Engineer: A tryptophan sits among acidic side chains on the strands that form this site, on a lipoprotein from an unclassified Aeromicrobium. The target is: MRPALVTTIIVLGLALGACGDNKEDKMRTIDEVASQARRDIDALAARLGSDPEVREDVITDCTPGQKDSGKDLIYTIHVTIEPGAMDRLKGEIADDLKADGWTVKEDAGSDSVRFAKGDATMGAEVWEDLGKASVGGSGGCVK
The starting nanobody, numbered sequentially along its chain, is: DVQLQASGGGSVQAGGSLRLSCVASQNIFSRSDWGWYRQVPGSQRERVALIFRDEEYTAGSVEGRFTISRDNAKNSIYLQMNNLKPEDSAVYYCRASFFFAYWGQGTQVTVSS

Folding the sequences together gives this model.
């Protein structure tokens, strides 16, 4: 990697000539990873706001432009929010996610909170002045 | 890791212009929400402008004065700042969206009256 984020990978395609040790034991399909990621992101969006609108739902290369870099889901939902959404996101929503095994990732922005669990990431950017938020993430790269 | 580096800051008289650049270590801007933020010491970073796929959102305080753009061939985004005011003085940062939400070092803009 450089584009190594994908190098911290658990990979289990049936890769010819690859070491098959833990890889076959941990093989997950992109469909399985994507389904879980959509559920997690949908749940976060439903906690944060209403009138969800899916803005992006695409399985794409883990490193843009590199076909052999694996596949990842990119999933983004736009929601309508009420005042106080950021406080809920940073407070009770974050607390519940931490109890469910998510960790808060560092983010210096005043508008957002991000979470990680294994290779999956998700989070929200909240624009209270616009009455909108974006909720999204990825399921983690699957090679 | 993806790294973002903003540059192009400097000192300018009120009414002047500056153009900031942000280069990414990987090609990420074509598939991200992205934008520009700024921060004055003692405050949180505030949103200046965003691109949400096809739509631009700008802060009211800079509307009509700041314009954003992207050059995919150079893995870069830009902030053109015109008619600068002393209150625009800040460290400016670029950001890709939350699934690639990385911050790098910012670039200082100082506008004197």
């Amino acid at each position: 990697m450089r584009p190594a984020l994908v190098t911290t990978i658990i990979v289990l395609g049936l890769a010819l000539g690859a070491c098959g040790d833990n890889k076959e034991d941990k093989m997950r399909t992109i469909d399985e990873v994507a389904s879980q990621a959509r559920r997690d992101i949908d749940a976060l969006a439903a906690r944060l706001g209403s009138d969800p609108e899916v803005r992006e739902d695409v399985i794409t290369d883990c490193t843009p432009g590199q076909k052999d870099s694996g596949k990842d889901l990119i999933y983004t939902i736009h929601v309508t929010i009420e005042p106080g959404a950021m406080d809920r996101l940073k407070g009770e929503i974050a607390d519940d996610l931490k109890a469910d095994g998510w960790t808060v990732k560092e983010d210096a922005g005043s508008d957002s909170v991000r979470f990680a669990k294994g290779d999956a990431t998700m989070g929200a950017e909240v624009w209270e002045d616009l009455g909108k938020a974006s909720v999204g993430g990825s399921g983690g790269c699957v090679k | 890791d993806v790294q973002l580096q903003a540059s192009g800051g400097g000192s300018v008289q009120a009414g002047g212009s500056l153009r900031l650049s942000c280069v990414a270590s990987q090609n990420i801007f074509s598939r991200s929400d992205w934008g520009w933020y700024r921060q004055v010491p003692g405050s949180q970073r505030e949103r200046v402008a965003l691109i949400f796929r096809d739509e631009e959102y700008t802060a009211g305080s800079v509307e009509g004065r700041f314009t954003i753009s992207r050059d995919n061939a150079k893995n870069s985004i830009y902030l053109q700042m015109n008619n600068l005011k002393p209150e625009d003085s800040a460290v400016y940062y670029c950001r890709a969206s939350f699934f690639f939400a990385y911050w790098g070092q910012g670039t200082q803009v100082t506008v004197s009256s």

Analyst: All structures here are predicted, and every verdict on binding comes from scoring their interfaces, not from measurement. Each mutant is compared with the parent, the best design so far.

Engineer: What about histidine in place of Tyr57 in CDR2, with tyrosine in place of Phe99 in CDR3?

Analyst: That scores far above the start and becomes the parent. His57 still rests on target Leu130, while position 99 leaves target Ile74. Framework Tyr37 switches its hydrogen bond from target Glu125 to Asp111, and Arg45 pairs backbones with target Ala108, so a shifted pose may explain the gain.

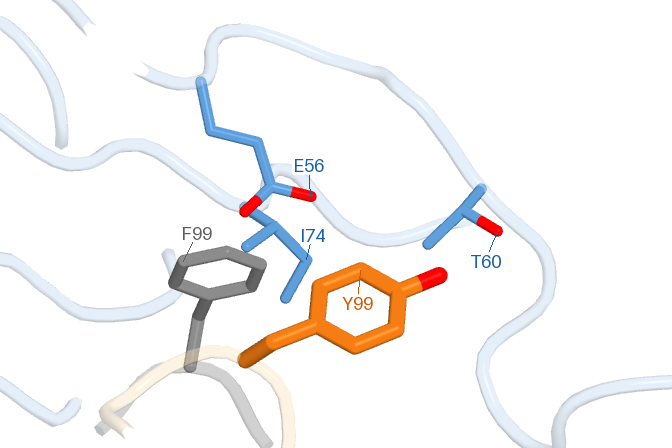
Tyrosine (orange) in place of Phe99 (gray, overlaid), with target Glu56, Thr60 and Ile74 (blue). In every panel, a dashed line is a polar contact in that particular model; only those that persist from model to model count as bonds in the text.

Engineer: Asparagine in place of Asp33 in CDR1, and serine in place of Ala101 in CDR3?

Analyst: The predicted effect is positive, and both carry forward. Ser101 stays against target Arg114 and adds a hydrogen bond to target Asp107. Asn33 gives up bonds to target His78 and Ser134, but removing a negative charge near target Glu125 may compensate.

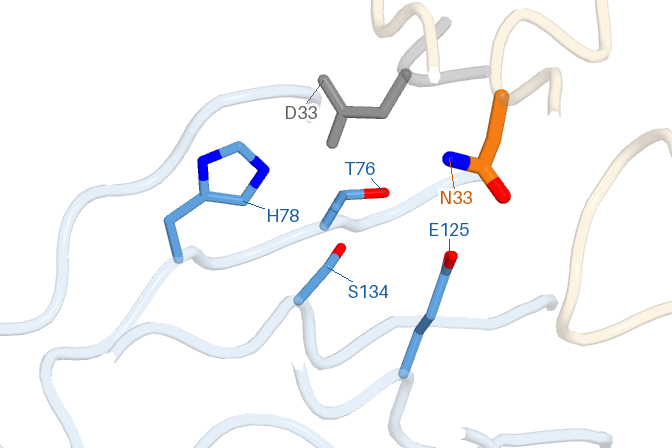
Asparagine in place of Asp33, with target His78, Glu125 and Ser134.

Engineer: Tyrosine in place of both Glu55 in CDR2 and Phe98 in CDR3?

Analyst: This mutant scores far below the parent. Position 55 trades a salt bridge with target Arg55 for contact with target Leu130. Phe98 lies across target Gly123, Ala124, Glu125, Ser134 and Val135, where small side chains leave room for a ring; Tyr98 moves to target Ile74. Either loss could matter.

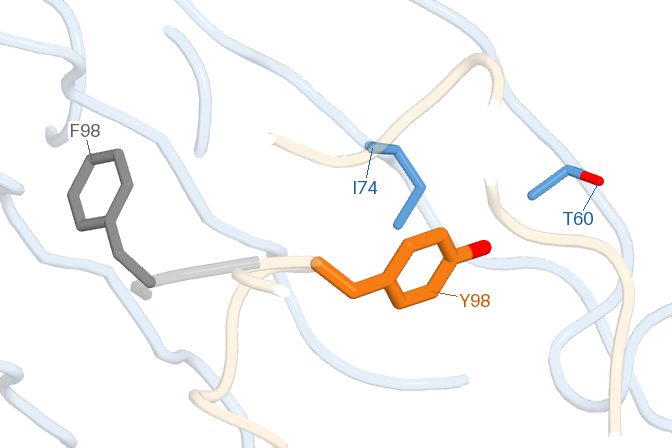
Tyrosine in place of Phe98, overlaid, with target Thr60 and Ile74.

Engineer: Phenylalanine in place of both Arg31 in CDR1 and Tyr99?

Analyst: A much weaker binder is expected, and no reliable pose emerges. In this parent, Arg31 has no lasting contact and Tyr99 covers target Ile74, Gly136 and Gly137. The cause is unclear.

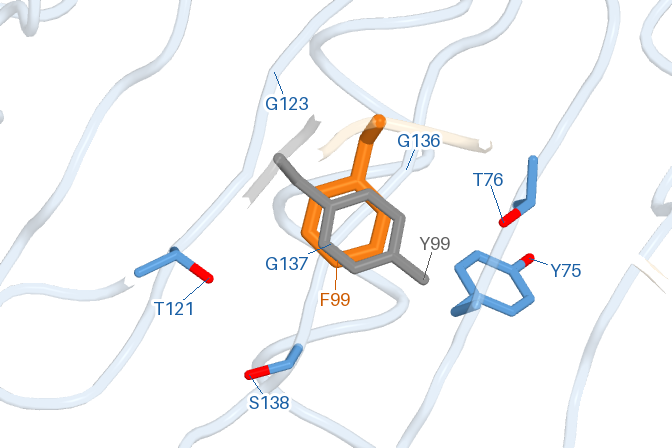
Phenylalanine in place of Tyr99, with target Thr121, Gly136 and Gly137.

Engineer: Phenylalanine in place of Ala59 in CDR2, and tryptophan in place of Phe98?

Analyst: The predicted effect is strongly negative, again with an uncertain pose. Ala59 only grazes target Asp129, and Phe98 already covers its patch. Either larger side chain might crowd the interface.

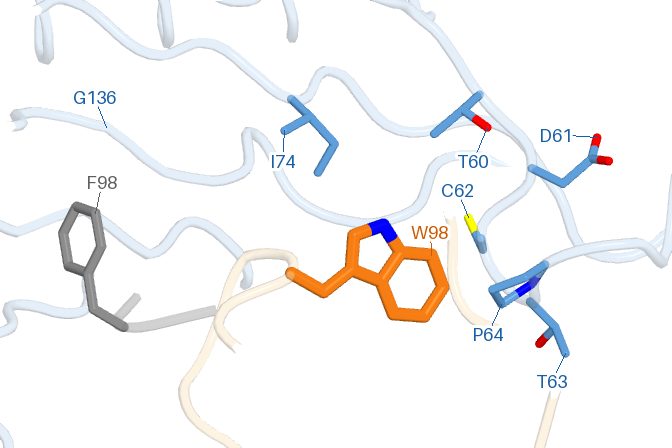
Tryptophan in place of Phe98, overlaid on the parent's pose, with target Thr60, Pro64 and Ile74.

Engineer: Tyrosine in place of Ser30 in CDR1, and isoleucine in place of Phe100 in CDR3?

Analyst: It scores below the parent. Ser30 skims target Glu56, whereas Tyr30 finds no steady partner. Ile100 loses the ring's packing on target Ser138 and only brushes target Arg114. Ser101 also loses its hydrogen bond, suggesting a disturbed CDR3.

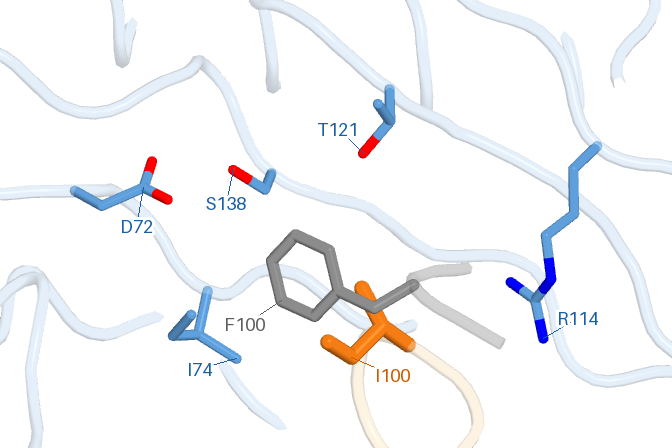
Isoleucine in place of Phe100, with target Arg114 and Ser138.

Engineer: Aspartate in place of Glu55, and tyrosine in place of Phe100?

Analyst: Expect a weaker binder. Tyr100 hydrogen bonds to target Ser138, but Asp55, one carbon shorter, seemingly cannot reach target Arg55 for the salt bridge. Binder Phe52 also leaves target His78.

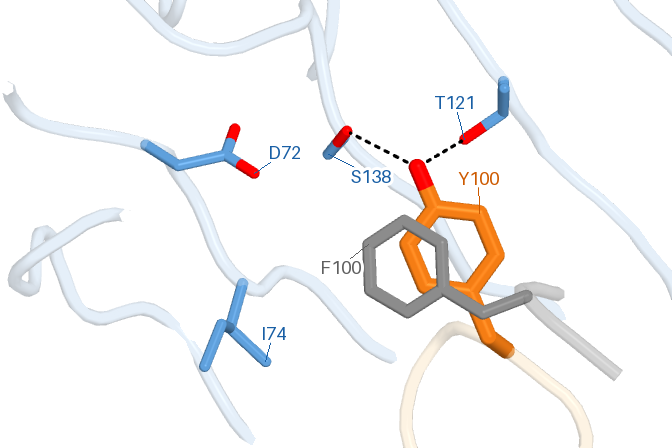
Tyrosine in place of Phe100, with target Ile74 and Ser138.

Engineer: Isoleucine in place of Arg31, and phenylalanine in place of Tyr99?

Analyst: The mutant scores far below the parent. Ile31 hardly reaches target Glu56. Phe99 keeps the tyrosine's packing and takes over target Ser138 from Phe100. Such modest changes do not explain the drop.

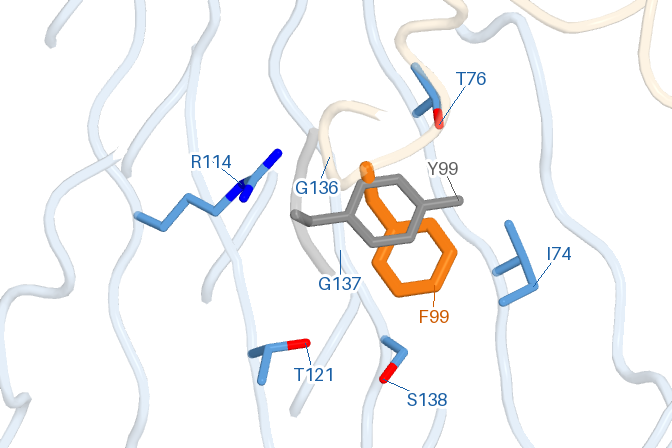
Phenylalanine in place of Tyr99, with target Ile74, Gly136, Gly137 and Ser138.

Engineer: Aspartate in place of both Ser30 and CDR2's Thr58?

Analyst: The predicted effect is negative. Asp30 remains near target Glu56, and position 58 drifts from target Asp129 toward Leu130. Both contacts are faint, but added negative charge may be unwelcome beside these acids.

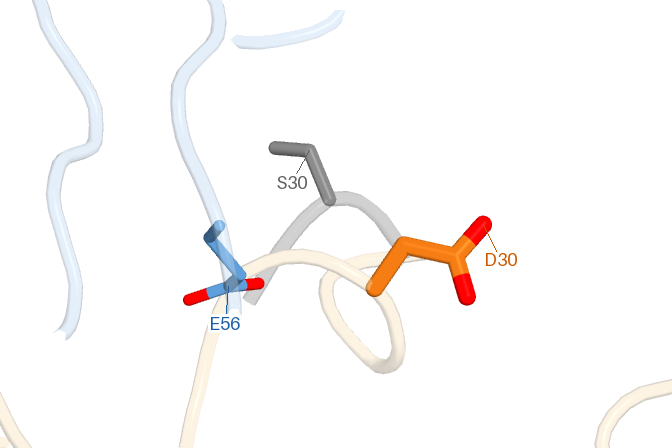
Aspartate in place of Ser30, overlaid, with target Glu56.

Engineer: Arginine in place of Ser30, and isoleucine in place of Tyr99?

Analyst: It scores about level with the parent, which stays. Arg30 makes no stable contact. Ile99 loses target Ile74 but still covers target Gly136 and Gly137, so a ring seems dispensable here.

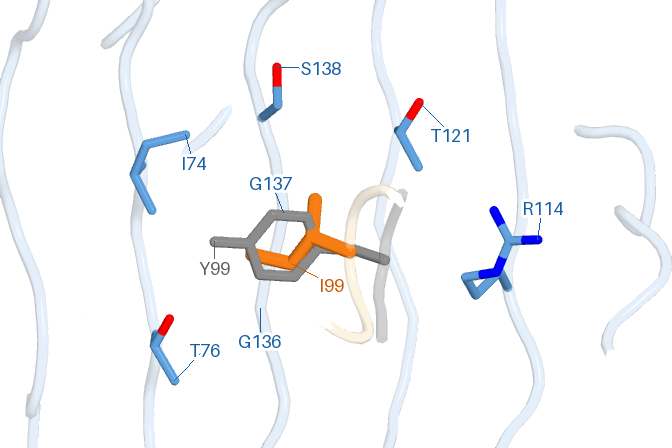
Isoleucine in place of Tyr99, with target Ile74, Gly136 and Gly137.

Engineer: Leucine in place of both Phe52 in CDR2 and Phe98?

Analyst: This is expected to be a weaker binder. Leu52 keeps target His78 but exchanges target Arg55 and Glu56 for Trp127. Leu98 leaves the phenylalanine's patch for target Ile74 and Thr76, perhaps because a branched chain fits it less well.

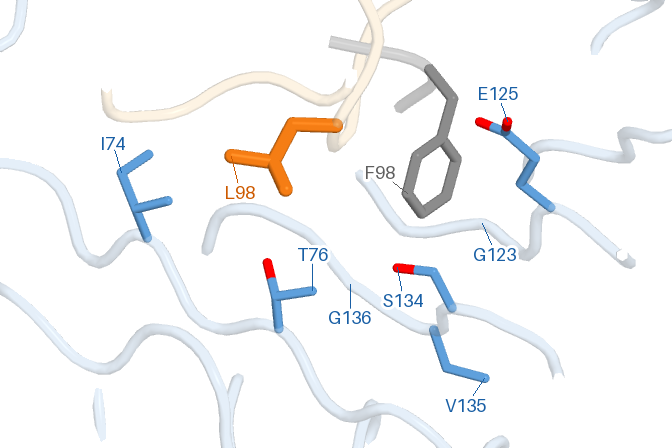
Leucine in place of Phe98, with target Ile74, Thr76, Glu125 and Ser134.

Engineer: Serine in place of Phe98, and threonine in place of Phe100?

Analyst: The predicted effect is roughly neutral, so the parent stands. Both small side chains make only glancing contacts, while binder Phe52 and Arg53 gain packing on target Lys132 and His78, respectively. That may compensate, and it argues against calling either lost ring essential.

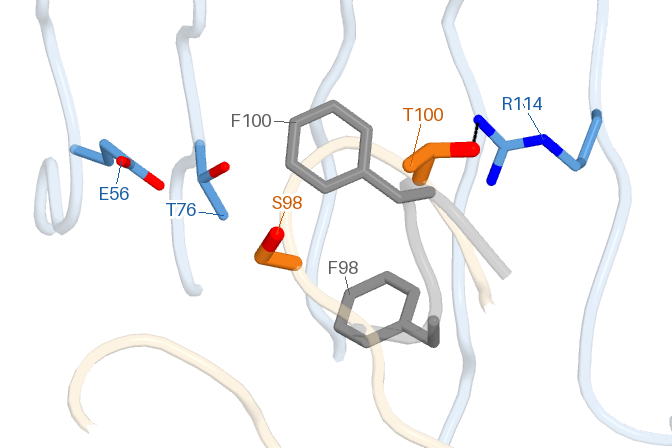
Serine in place of Phe98 and threonine in place of Phe100, overlaid, with target Glu56, Thr76 and Arg114.

Engineer: Aspartate in place of Ser32 in CDR1, and alanine in place of Phe52?

Analyst: This scores above the parent and replaces it. Ser32 merely brushes target Glu56. Asp32 forms a salt bridge with target Arg55 and hydrogen bonds to target His78 and, through backbone, Glu56. Phe52 packs on those same residues, so shrinking it plausibly makes room for the carboxylate.

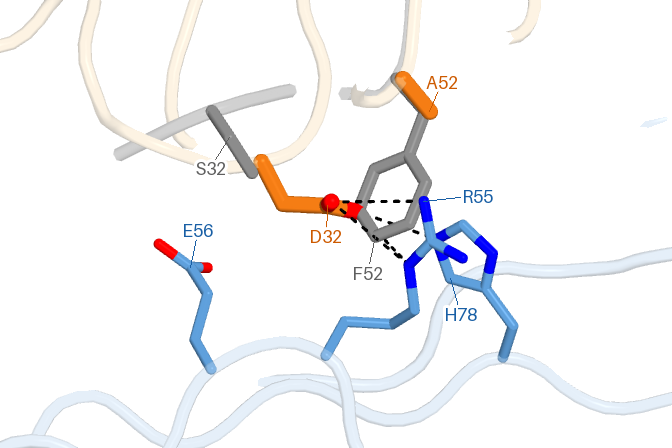
Aspartate in place of Ser32 and alanine in place of Phe52, overlaid, with target Arg55, Glu56 and His78.

Engineer: Isoleucine in place of Arg31, and alanine in place of Asn33?

Analyst: A weaker binder is predicted. In the new parent, Arg31 lies against target Ile74, a contact Ile31 lacks. Ala33 still meets target Trp127, but its methyl cannot keep Asn33's hydrogen bond to target Ser134.

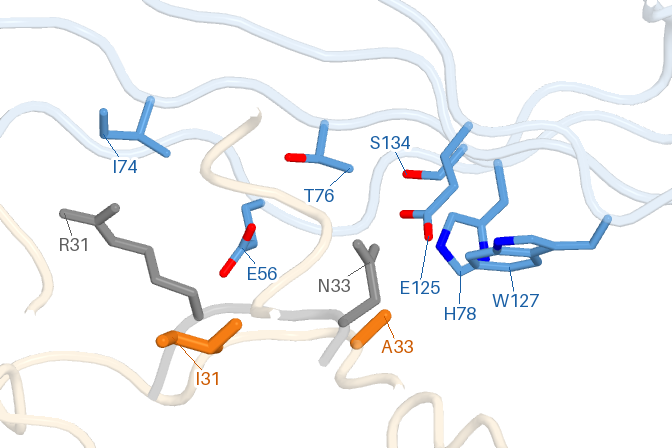
Alanine in place of Asn33 and isoleucine in place of Arg31, with target Ile74, Trp127 and Ser134.

Engineer: Isoleucine in place of Arg31, this time with glutamine in place of Phe98?

Analyst: The predicted effect is negative. Position 31 again leaves target Ile74, and Gln98 retains only target Ala124 and Glu125 from the ring's patch. Reduced packing at either position could be responsible.

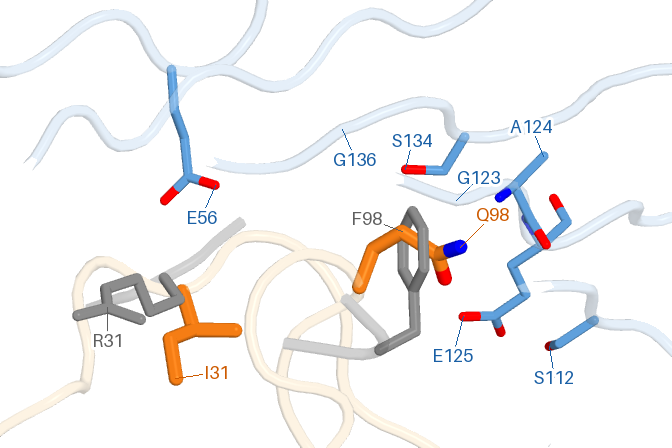
Glutamine in place of Phe98 and isoleucine in place of Arg31, with target Glu56, Ala124 and Glu125.

Engineer: Asparagine in place of Arg31, and isoleucine in place of Asp32?

Analyst: It scores far below the parent. Asn31 swaps target Ile74 for a hydrogen bond to target Arg55's backbone. Nonpolar Ile32 loses the aspartate's whole network, and framework Arg47 leaves target Trp127. The lost network is a likely cause, though not an isolated one.

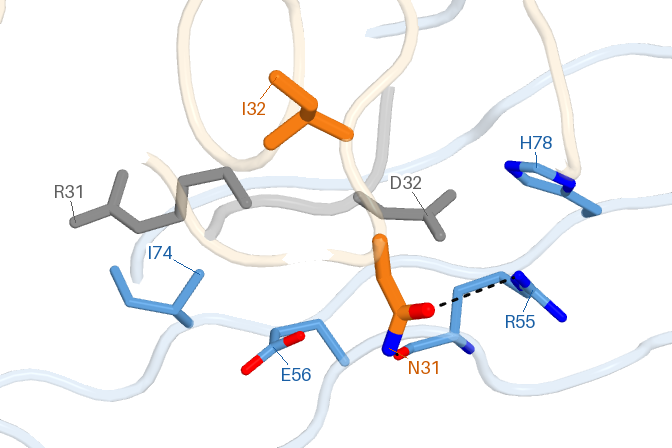
Isoleucine in place of Asp32 and asparagine in place of Arg31, with target Arg55, Glu56 and His78.

Engineer: Valine in place of both Ile28 in CDR1 and Leu50 in CDR2?

Analyst: That is expected to be a weaker binder. The shorter side chains loosen their packing on target Pro64 and Trp127, respectively, and Asp32 loses its salt bridge. Length appears useful at one or both positions.

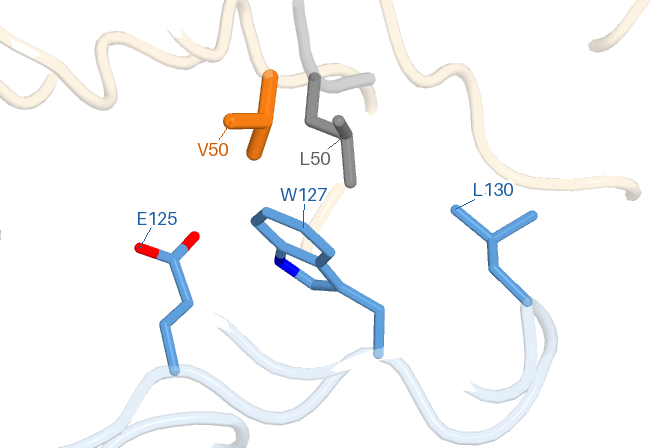
Valine in place of Leu50, with target Glu125, Trp127 and Leu130.

Engineer: Which design is best overall?

Analyst: The one with Asp32, Asn33, Ala52, His57, Tyr99 and Ser101, which scores far above the start with a confidently predicted interface: DVQLQASGGGSVQAGGSLRLSCVASQNIFSRDNWGWYRQVPGSQRERVALIARDEEHTAGSVEGRFTISRDNAKNSIYLQMNNLKPEDSAVYYCRASFYFSYWGQGTQVTVSS

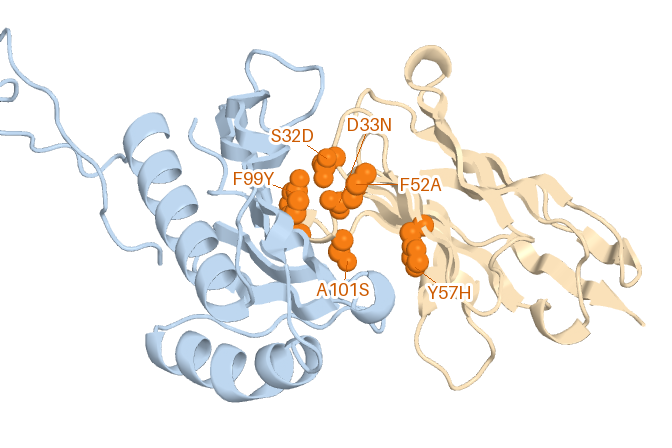
The final complex, target pale blue and binder pale orange, with substituted side chains as orange spheres.

Engineer: What does this target want from a binder?

Analyst: The predictions favor aspartate at binder position 32, facing target Arg55 and His78, with a small residue at 52 and a neutral hydrogen bonder at 33. They favor Leu50 against target Trp127, Arg47 and Arg95 pairing with the target's aspartates, and serine at 101 for target Asp107. Phe98, Tyr99 and Phe100 cover the glycine-rich strands, although some smaller combinations hold level.

Substitutions come in pairs, so individual blame is uncertain. Still, the predictions discourage larger rings at 98, phenylalanine at 99, added acids at 30 and 58, shortening Ile28 and Leu50, and replacing Arg31 or Glu55.